Minibinder swaps against a Bacillales HIT domain protein

A tyrosine on a helix of the target, a HIT domain-containing protein from Bacillales, is the landmark of this binding site. The surface around it combines mostly nonpolar helix and strand residues with loops carrying histidines and charged side chains. The binder is an 84-residue minibinder that meets it mainly through its first helix.

Target sequence: MEANCLGCRLALQMEKVHVIYEDNYVSCILDHNPFNEGYALIIPKAHFLEVEDFDQDTAAAVMNASRLISRAIRTAYSPDGITICQNGGIFSELSHYHMHIVPRY

Starting binder sequence: NEEKKARIRQLILLVGVLLEKAITDDPEERIRYRALAKYYALKLEELEKEAGEEEKSFNFRGDDVDEEEVEKLVEKFKKEEEEQ

Predicted starting complex, target first:
Amino acid sequence: MEANCLGCRLALQMEKVHVIYEDNYVSCILDHNPFNEGYALIIPKAHFLEVEDFDQDTAAAVMNASRLISRAIRTAYSPDGITICQNGGIFSELSHYHMHIVPRY
Amino acid sequence: NEEKKARIRQLILLVGVLLEKAITDDPEERIRYRALAKYYALKLEELEKEAGEEEKSFNFRGDDVDEEEVEKLVEKFKKEEEEQ
């Protein structure tokens, strides 16, 4: 855990966040950008910058959470599809890995 | 207001997640997650009415649970909230 990392603080719920799922490895929160209803973030609790940095347990937890959140989104919003994406390097808005789960219409 | 709308969005997804977790072979987990989903769906309904928002509907039907035990757990969750 890096105390000066916003992503760490979000994942550990040290900031005001809207949590929809949590396990030992990840927190899933509502994105603060309200454009797409059901837009969620999956954030590992350990400080990883890129997807290739994951240990095996974190990789499994992130993917399992993405499956769970995707099914929940389909139940709640019936989107036409779901985009799953991540931005790396200078295109990441946090210095901490996070996966976007975005319902599309 | 915007904070109330954000809480509504959270609860919608939270109920969805809990209903997915209730799809399980463990009968105690099934009842627990079904009850949690119902508890948060009631809170969601209350907020939707207060905000004048359209009601989101969920299917709580389940042949695989004792509805009386579900209701008992919902009441337990309400009491635990009050004690915090």

All structures and binding changes here come from a model's assessment of each interface, so they are computed rather than measured. Each mutant is made from the parent sequence, meaning the best binder design up to that point.

Swapping leucine 13 to lysine has a strongly detrimental predicted effect on affinity. In the parent sequence, Leu13 projects from the first helix into a pocket lined by the target's Ile20, Gly38, Ile73 and Tyr77. With lysine there, the binder cannot be placed reliably, probably because burying a charge among nonpolar groups is costly. Leu13 stays.

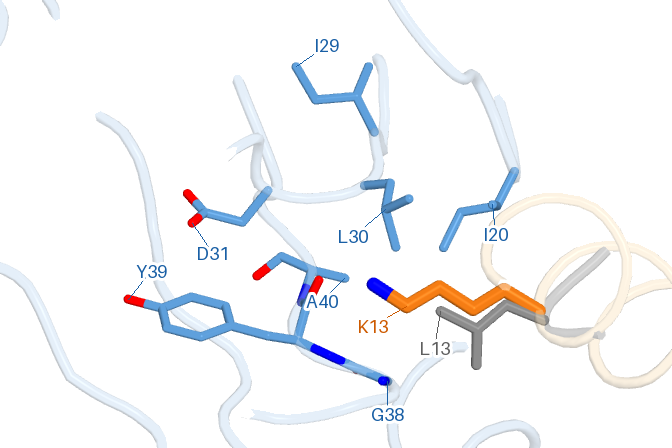
Leucine 13 to lysine, laid onto the parent pose, with the old side chain gray, the new one orange, and target residues including Ile20, Leu30 and Gly38 blue. Throughout, dashed lines are the polar contacts of just the one model drawn; the discussion ignores those that don't recur across predictions.

For glutamine 10 to phenylalanine, predicted binding is much lower. Gln10, on the first helix, rests against the target's His18 and hydrogen bonds to the backbone of Val19. Phenylalanine reaches the target's His18, Ile20 and Leu30 but cannot make that bond, and the binder's Arg9 loses touch with Leu30. The added nonpolar contact appears to be a poor trade, and the swap is dropped.

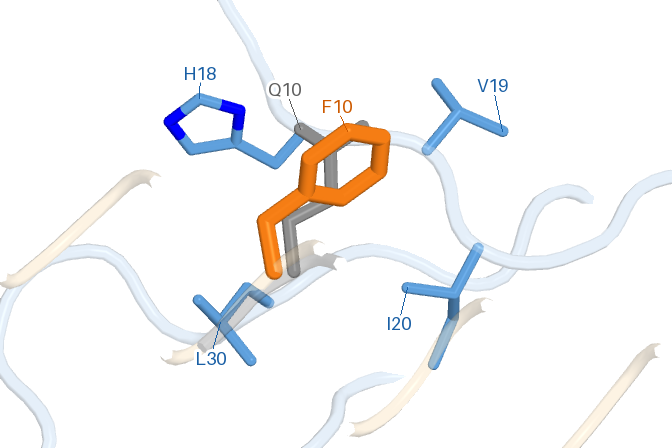
Glutamine 10 to phenylalanine beside the target's His18, Val19, Ile20 and Leu30.

The alanine 6 to glycine mutant is predicted to bind about as well as the parent sequence. Either residue, early in the first helix, only grazes the target's His18 and Leu30, so the methyl group seems to add little. The binder's Arg9 exchanges its contact with target Leu30 for a hydrogen bond to the backbone of Pro34. Ala6 is retained.

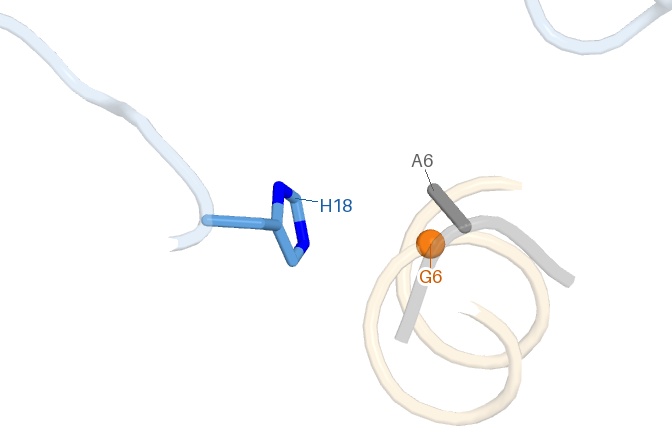
Alanine 6 to glycine near the target's His18.

After glutamate 3 to glycine together with valine 17 to alanine, the modelled interface is plausibly far less stable. Both sit on the first helix. Glycine gives up the salt bridge from Glu3 to the target's Lys16. Val17 lies against the target's Tyr21, Leu68 and Ala72, of which the shorter alanine reaches only Leu68. Either loss could be responsible, and neither swap is kept.

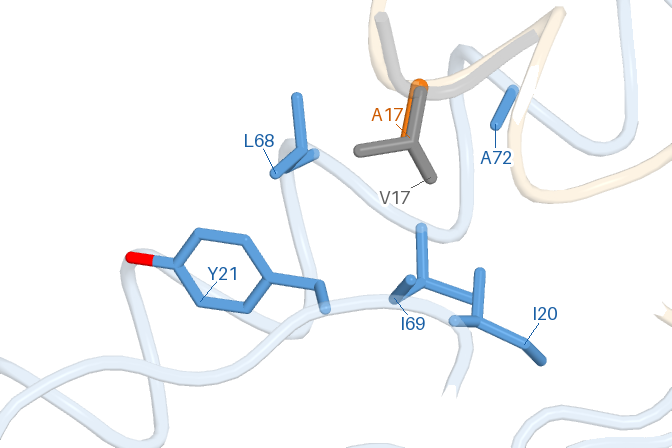
Valine 17 to alanine among the target's Ile20, Tyr21, Leu68, Ile69 and Ala72.

When glutamate 20 to leucine and phenylalanine 58 to leucine are introduced together, predicted binding is greatly weakened. Glu20, on the first helix, leans on the target's Leu68 and Arg71 and hydrogen bonds to Thr75. Leucine keeps the packing and adds Ala72 but loses the bond. In a binder loop, Phe58 meets the target's Ala76, whereas Leu58 only brushes Val19. Elsewhere, binder Gln10 and Leu13 gain contact with target Val19 and Ala72, respectively, while binder Arg9 and Ile12 part from Leu30 and Tyr77. The swaps' effects cannot be separated, and both are discarded.

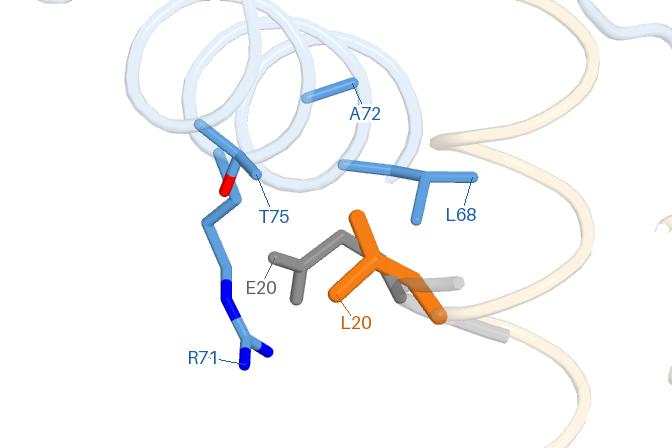
Glutamate 20 to leucine with the target's Leu68, Arg71, Ala72 and Thr75.

As a mutant of the parent sequence, isoleucine 12 to tryptophan is expected to be a much weaker binder. Ile12, on the first helix, sits against the target's Tyr77, and tryptophan leaves the binder's placement uncertain. The large indole ring may simply not fit beside the tyrosine. Ile12 stays.

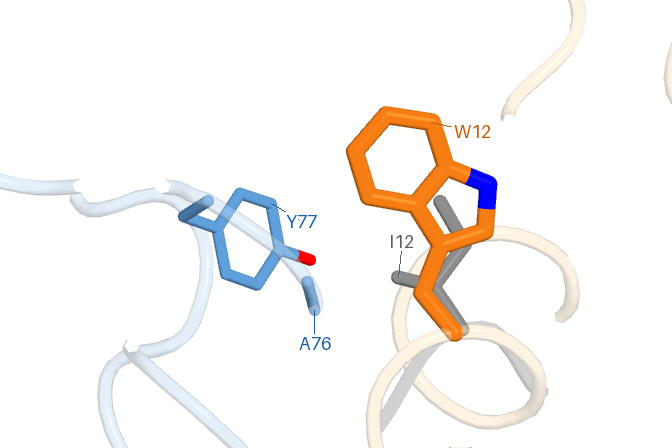
Isoleucine 12 to tryptophan by the target's Ala76 and Tyr77.

Swapping glycine 16 to alanine has a beneficial predicted effect on affinity. Gly16, on the first helix, hardly reaches the target's Ala72, while alanine settles against both Ala72 and Thr75. Its methyl group probably fills a small gap between the helices, and alanine also generally favors helix formation more than glycine does. The gain comes even though binder Arg9 and Phe58 lose their respective contacts with target Leu30 and Ala76. Ala16 joins the parent sequence.

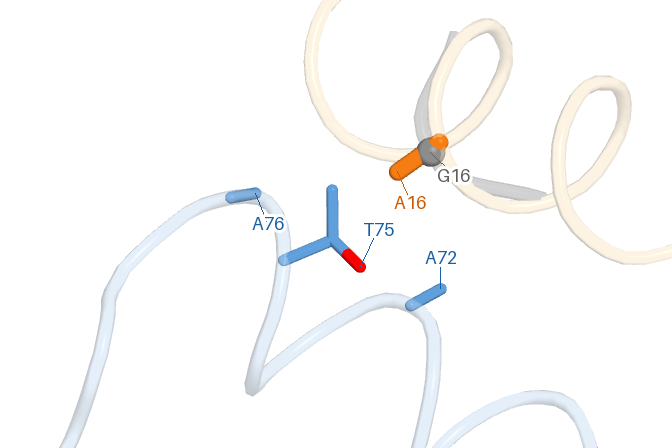
Glycine 16 to alanine facing the target's Ala72, Thr75 and Ala76.

For leucine 13 to arginine, computed binding is much lower. Leucine's fit among the target's Ile20, Gly38, Ile73 and Tyr77 gives way to a complex with no dependable arrangement. As with lysine, the likely cause is a charged group in a nonpolar pocket. The swap is dropped.

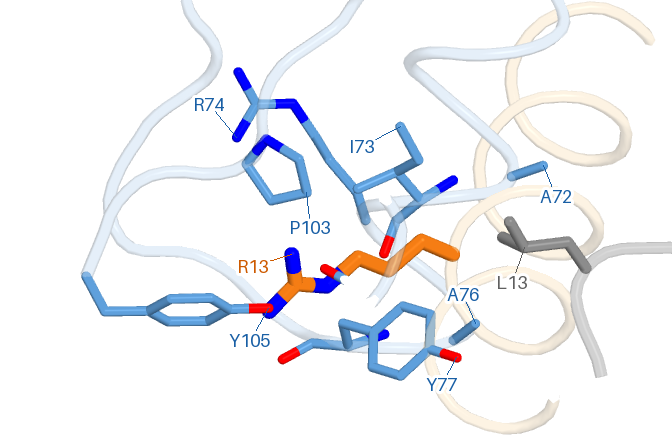
Leucine 13 to arginine, laid onto the parent pose, with target residues including Glu37, Ile73 and Tyr77.

The glutamate 20 to lysine mutant is predicted to be a far weaker binder than the parent sequence. The binder's Glu20 lies along the target's Leu68 and Arg71, but with lysine the binder docks differently and this position meets the target's Ala76. Repulsion between the new positive charge and Arg71 is a reasonable explanation. Glu20 is retained.

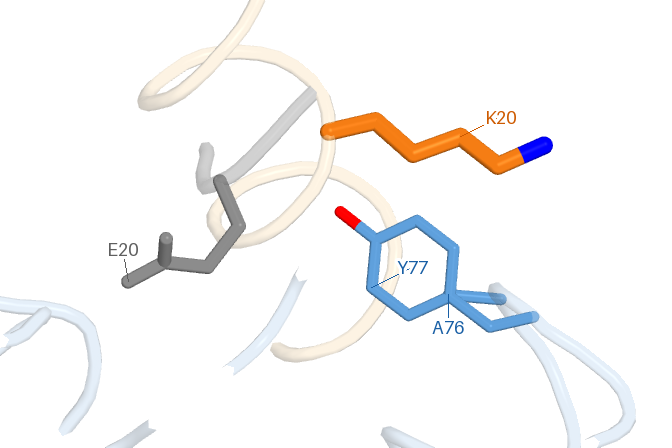
Glutamate 20 to lysine, with the old binder laid onto the new pose, near the target's Ala76 and Tyr77.

After leucine 13 to methionine together with lysine 21 to methionine, the modelled interface is plausibly much less stable. Met13 keeps leucine's contacts with the target's Ile20, Ile73 and Tyr77 and trades Gly38 for Ala72. Further along the first helix, Lys21 touches the target's Leu68, and methionine adds the target's Tyr21. The binder shifts, however: its Ile12 leaves target Tyr77, its Val17 leaves Ala72, and its Lys56 loses a hydrogen bond to the backbone of Ala76. This mutant alone cannot show which swap is responsible, and the pair is discarded.

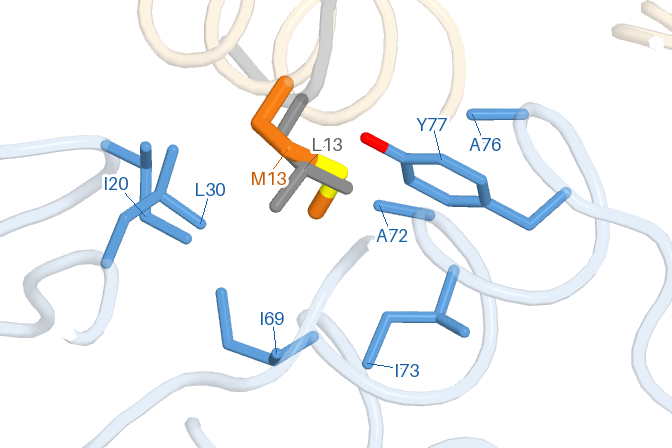
Leucine 13 to methionine with target residues including Ile20, Ala72, Ile73 and Tyr77.

When alanine 6 to proline is introduced, predicted binding is essentially unchanged. In the current parent sequence Ala6 rests on the target's His18, and proline does the same. The binder's Lys21 gains contact with target Tyr21, while its Glu3 loses the salt bridge to target Lys16. Proline usually disturbs helices but may be tolerated this near the start of one. It is not carried forward.

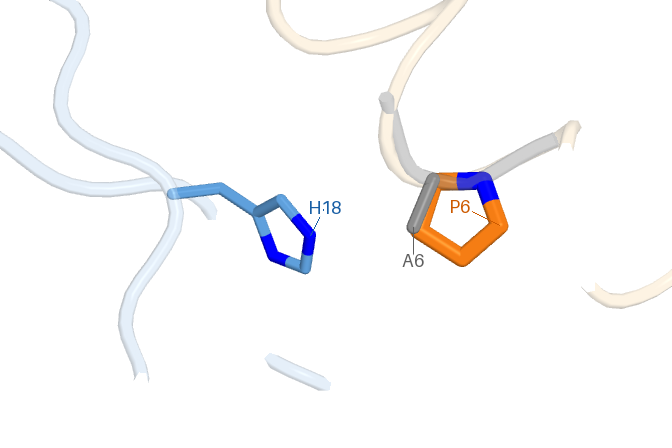
Alanine 6 to proline next to the target's His18.

As a single mutant of the parent sequence, lysine 21 to methionine is expected to be a much weaker binder. Lys21 contacts the target's Leu68, and with methionine no trustworthy docking emerges. That modest contact does not explain so large a loss, but the result suggests this swap could account for the earlier drop when it was paired with Met13. Lys21 stays.

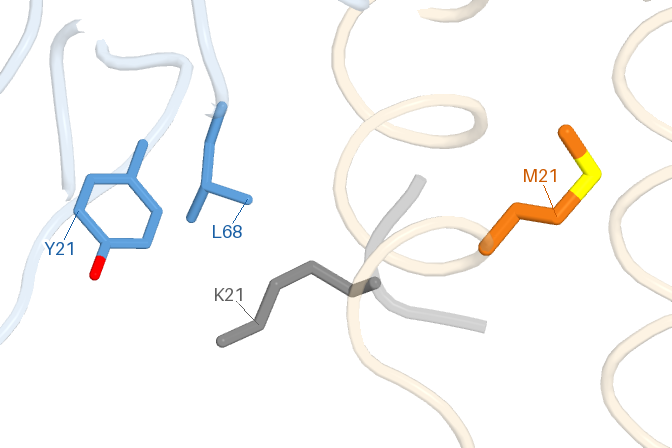
Lysine 21 to methionine beside the target's Tyr21 and Leu68.

Swapping alanine 6 to methionine along with leucine 13 to methionine has a beneficial predicted effect on affinity. Where Ala6 meets only the target's His18, Met6 extends across His18, Leu30, His32 and Pro34. Met13 again exchanges the target's Gly38 for Ala72 while holding Ile20, Ile73 and Tyr77, and the binder's Phe58 picks up target Thr75. Methionine is long, flexible and nonpolar, so it plausibly covers more surface at position 6 while still suiting the pocket at position 13. Neither swap is tested alone, so the credit belongs to the pair, and both join the parent sequence.

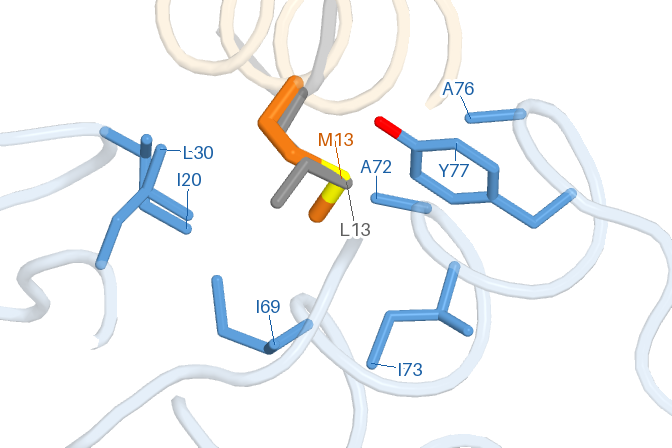
Leucine 13 to methionine amid target residues including Ile20, Leu30, Ala72, Ile73 and Tyr77.

For lysine 21 to methionine combined with arginine 34 to lysine, predicted binding is much lower. In the parent sequence Lys21 touches the target's Leu68, while Arg34, on the binder's second helix, has no lasting contact with the target. The mutant cannot be positioned with confidence. Met21 is the likelier cause given its earlier effect alone, although a contribution from Lys34 is not excluded. Neither is kept.

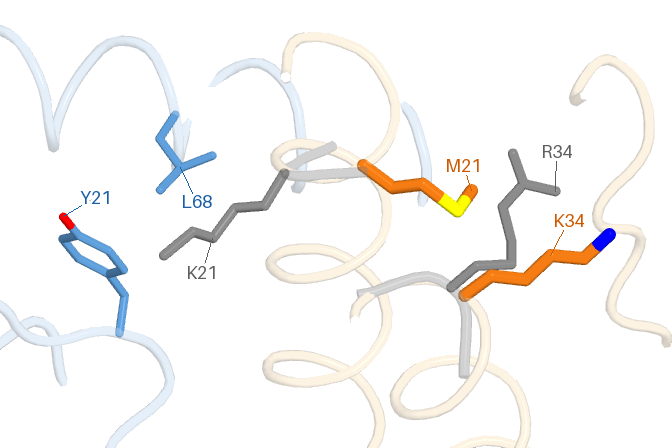
Lysine 21 to methionine and arginine 34 to lysine, laid onto the parent pose, with the target's Tyr21 and Leu68.

The valine 15 to threonine mutant is computed to bind much like the parent sequence. Although position 15 is on the first helix, neither side chain engages the target consistently, which is probably why a similarly shaped but more polar residue makes little difference. Val15 is retained.

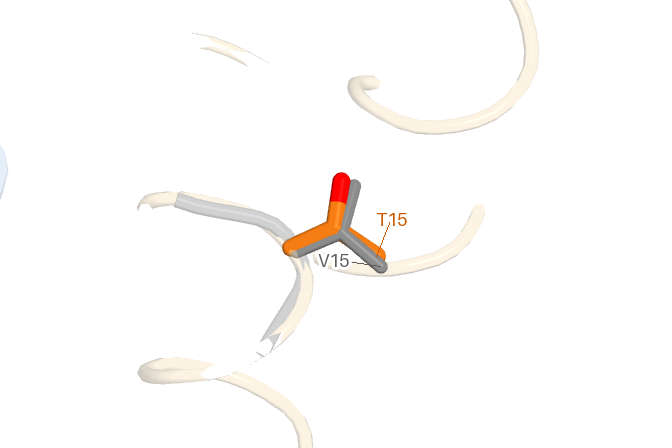
Valine 15 to threonine, with no target residue close enough to draw.

After lysine 21 to methionine alone, now in the parent sequence carrying Met6 and Met13, the modelled interface is plausibly far less stable. Methionine loses lysine's contact with the target's Leu68 and finds no steady replacement. The binder shifts, separating its Met6 from target His32 and its Ala16 and Phe58 from target Thr75. Lysine may help hold the helix in position, though the contacts do not show how. The swap is dropped.

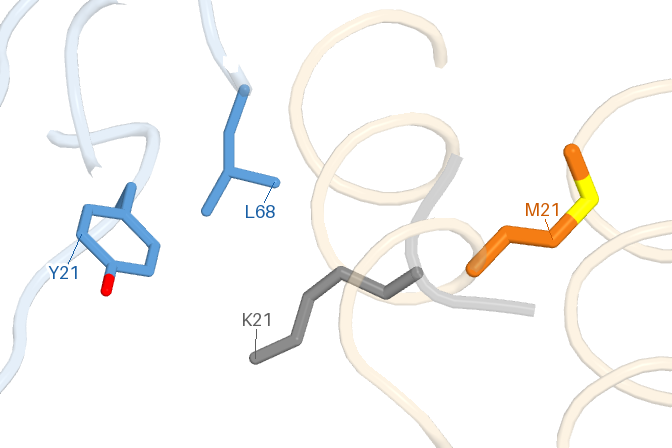
Lysine 21 to methionine near the target's Tyr21 and Leu68.

When glutamate 55 to proline is introduced, predicted binding is left essentially unchanged. This binder loop position makes no persistent contact with the target as either residue, and the loop apparently accepts both the lost charge and the stiffer backbone. Glu55 stays.

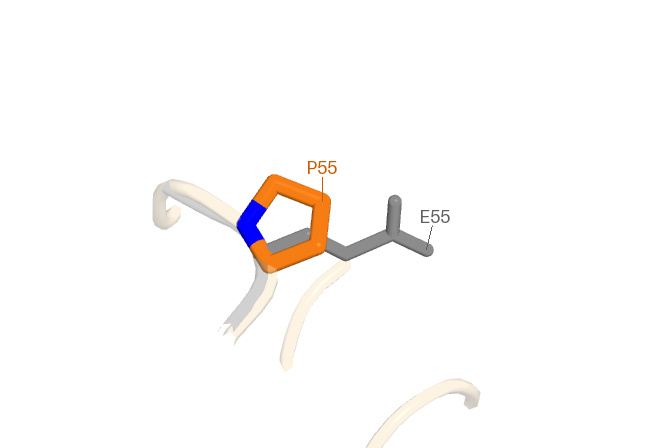
Glutamate 55 to proline, with no target residue near enough to show.

The best design overall carries alanine 6 to methionine, leucine 13 to methionine and glycine 16 to alanine, and is predicted to bind far better than the starting binder.

Final binder sequence: NEEKKMRIRQLIMLVAVLLEKAITDDPEERIRYRALAKYYALKLEELEKEAGEEEKSFNFRGDDVDEEEVEKLVEKFKKEEEEQ

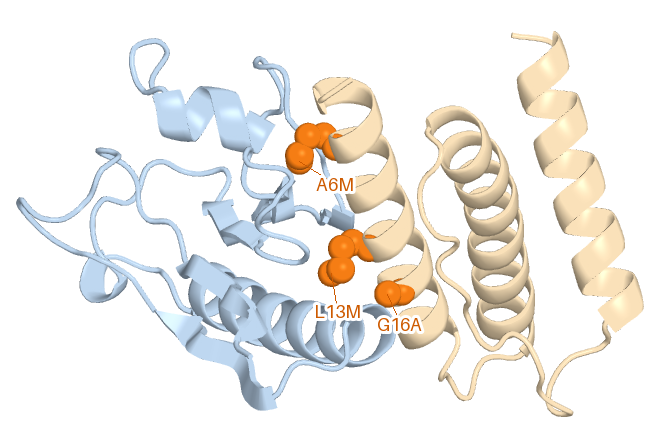
The whole final complex, with the target pale blue, the binder pale orange, and the side chains changed from the start as orange spheres.

Against this target, the predictions favor a helix with a closely fitted nonpolar face. Binder position 13 takes leucine or methionine in the pocket formed by the target's Ile20, Ile73 and Tyr77. Around it, binder Ile12 meets target Tyr77, binder Leu14 meets Ile20, and binder Val17 covers Tyr21, Leu68 and Ala72. Alanine is preferred to glycine at position 16, opposite the target's Ala72 and Thr75. Position 6 tolerates small residues, while methionine there, reaching toward the target's His32 and Pro34, is favored in combination with Met13.

The predictions also favor polar residues around that face: Gln10 to hydrogen bond with the backbone of target Val19, Glu20 to form the final design's salt bridge with target Arg71, and lysine over methionine at position 21. The binder's Glu3 and Arg9 pair with the target's Lys16 and Glu37, and its loop residues Lys56 and Phe58 meet the target's Ala76 and Thr75, though none of these is tested alone. The swaps tried at positions 15 and 55 matter little. The changes to avoid are a positive charge at position 13 or 20, a bulky aromatic ring at 10 or 12, and methionine at 21.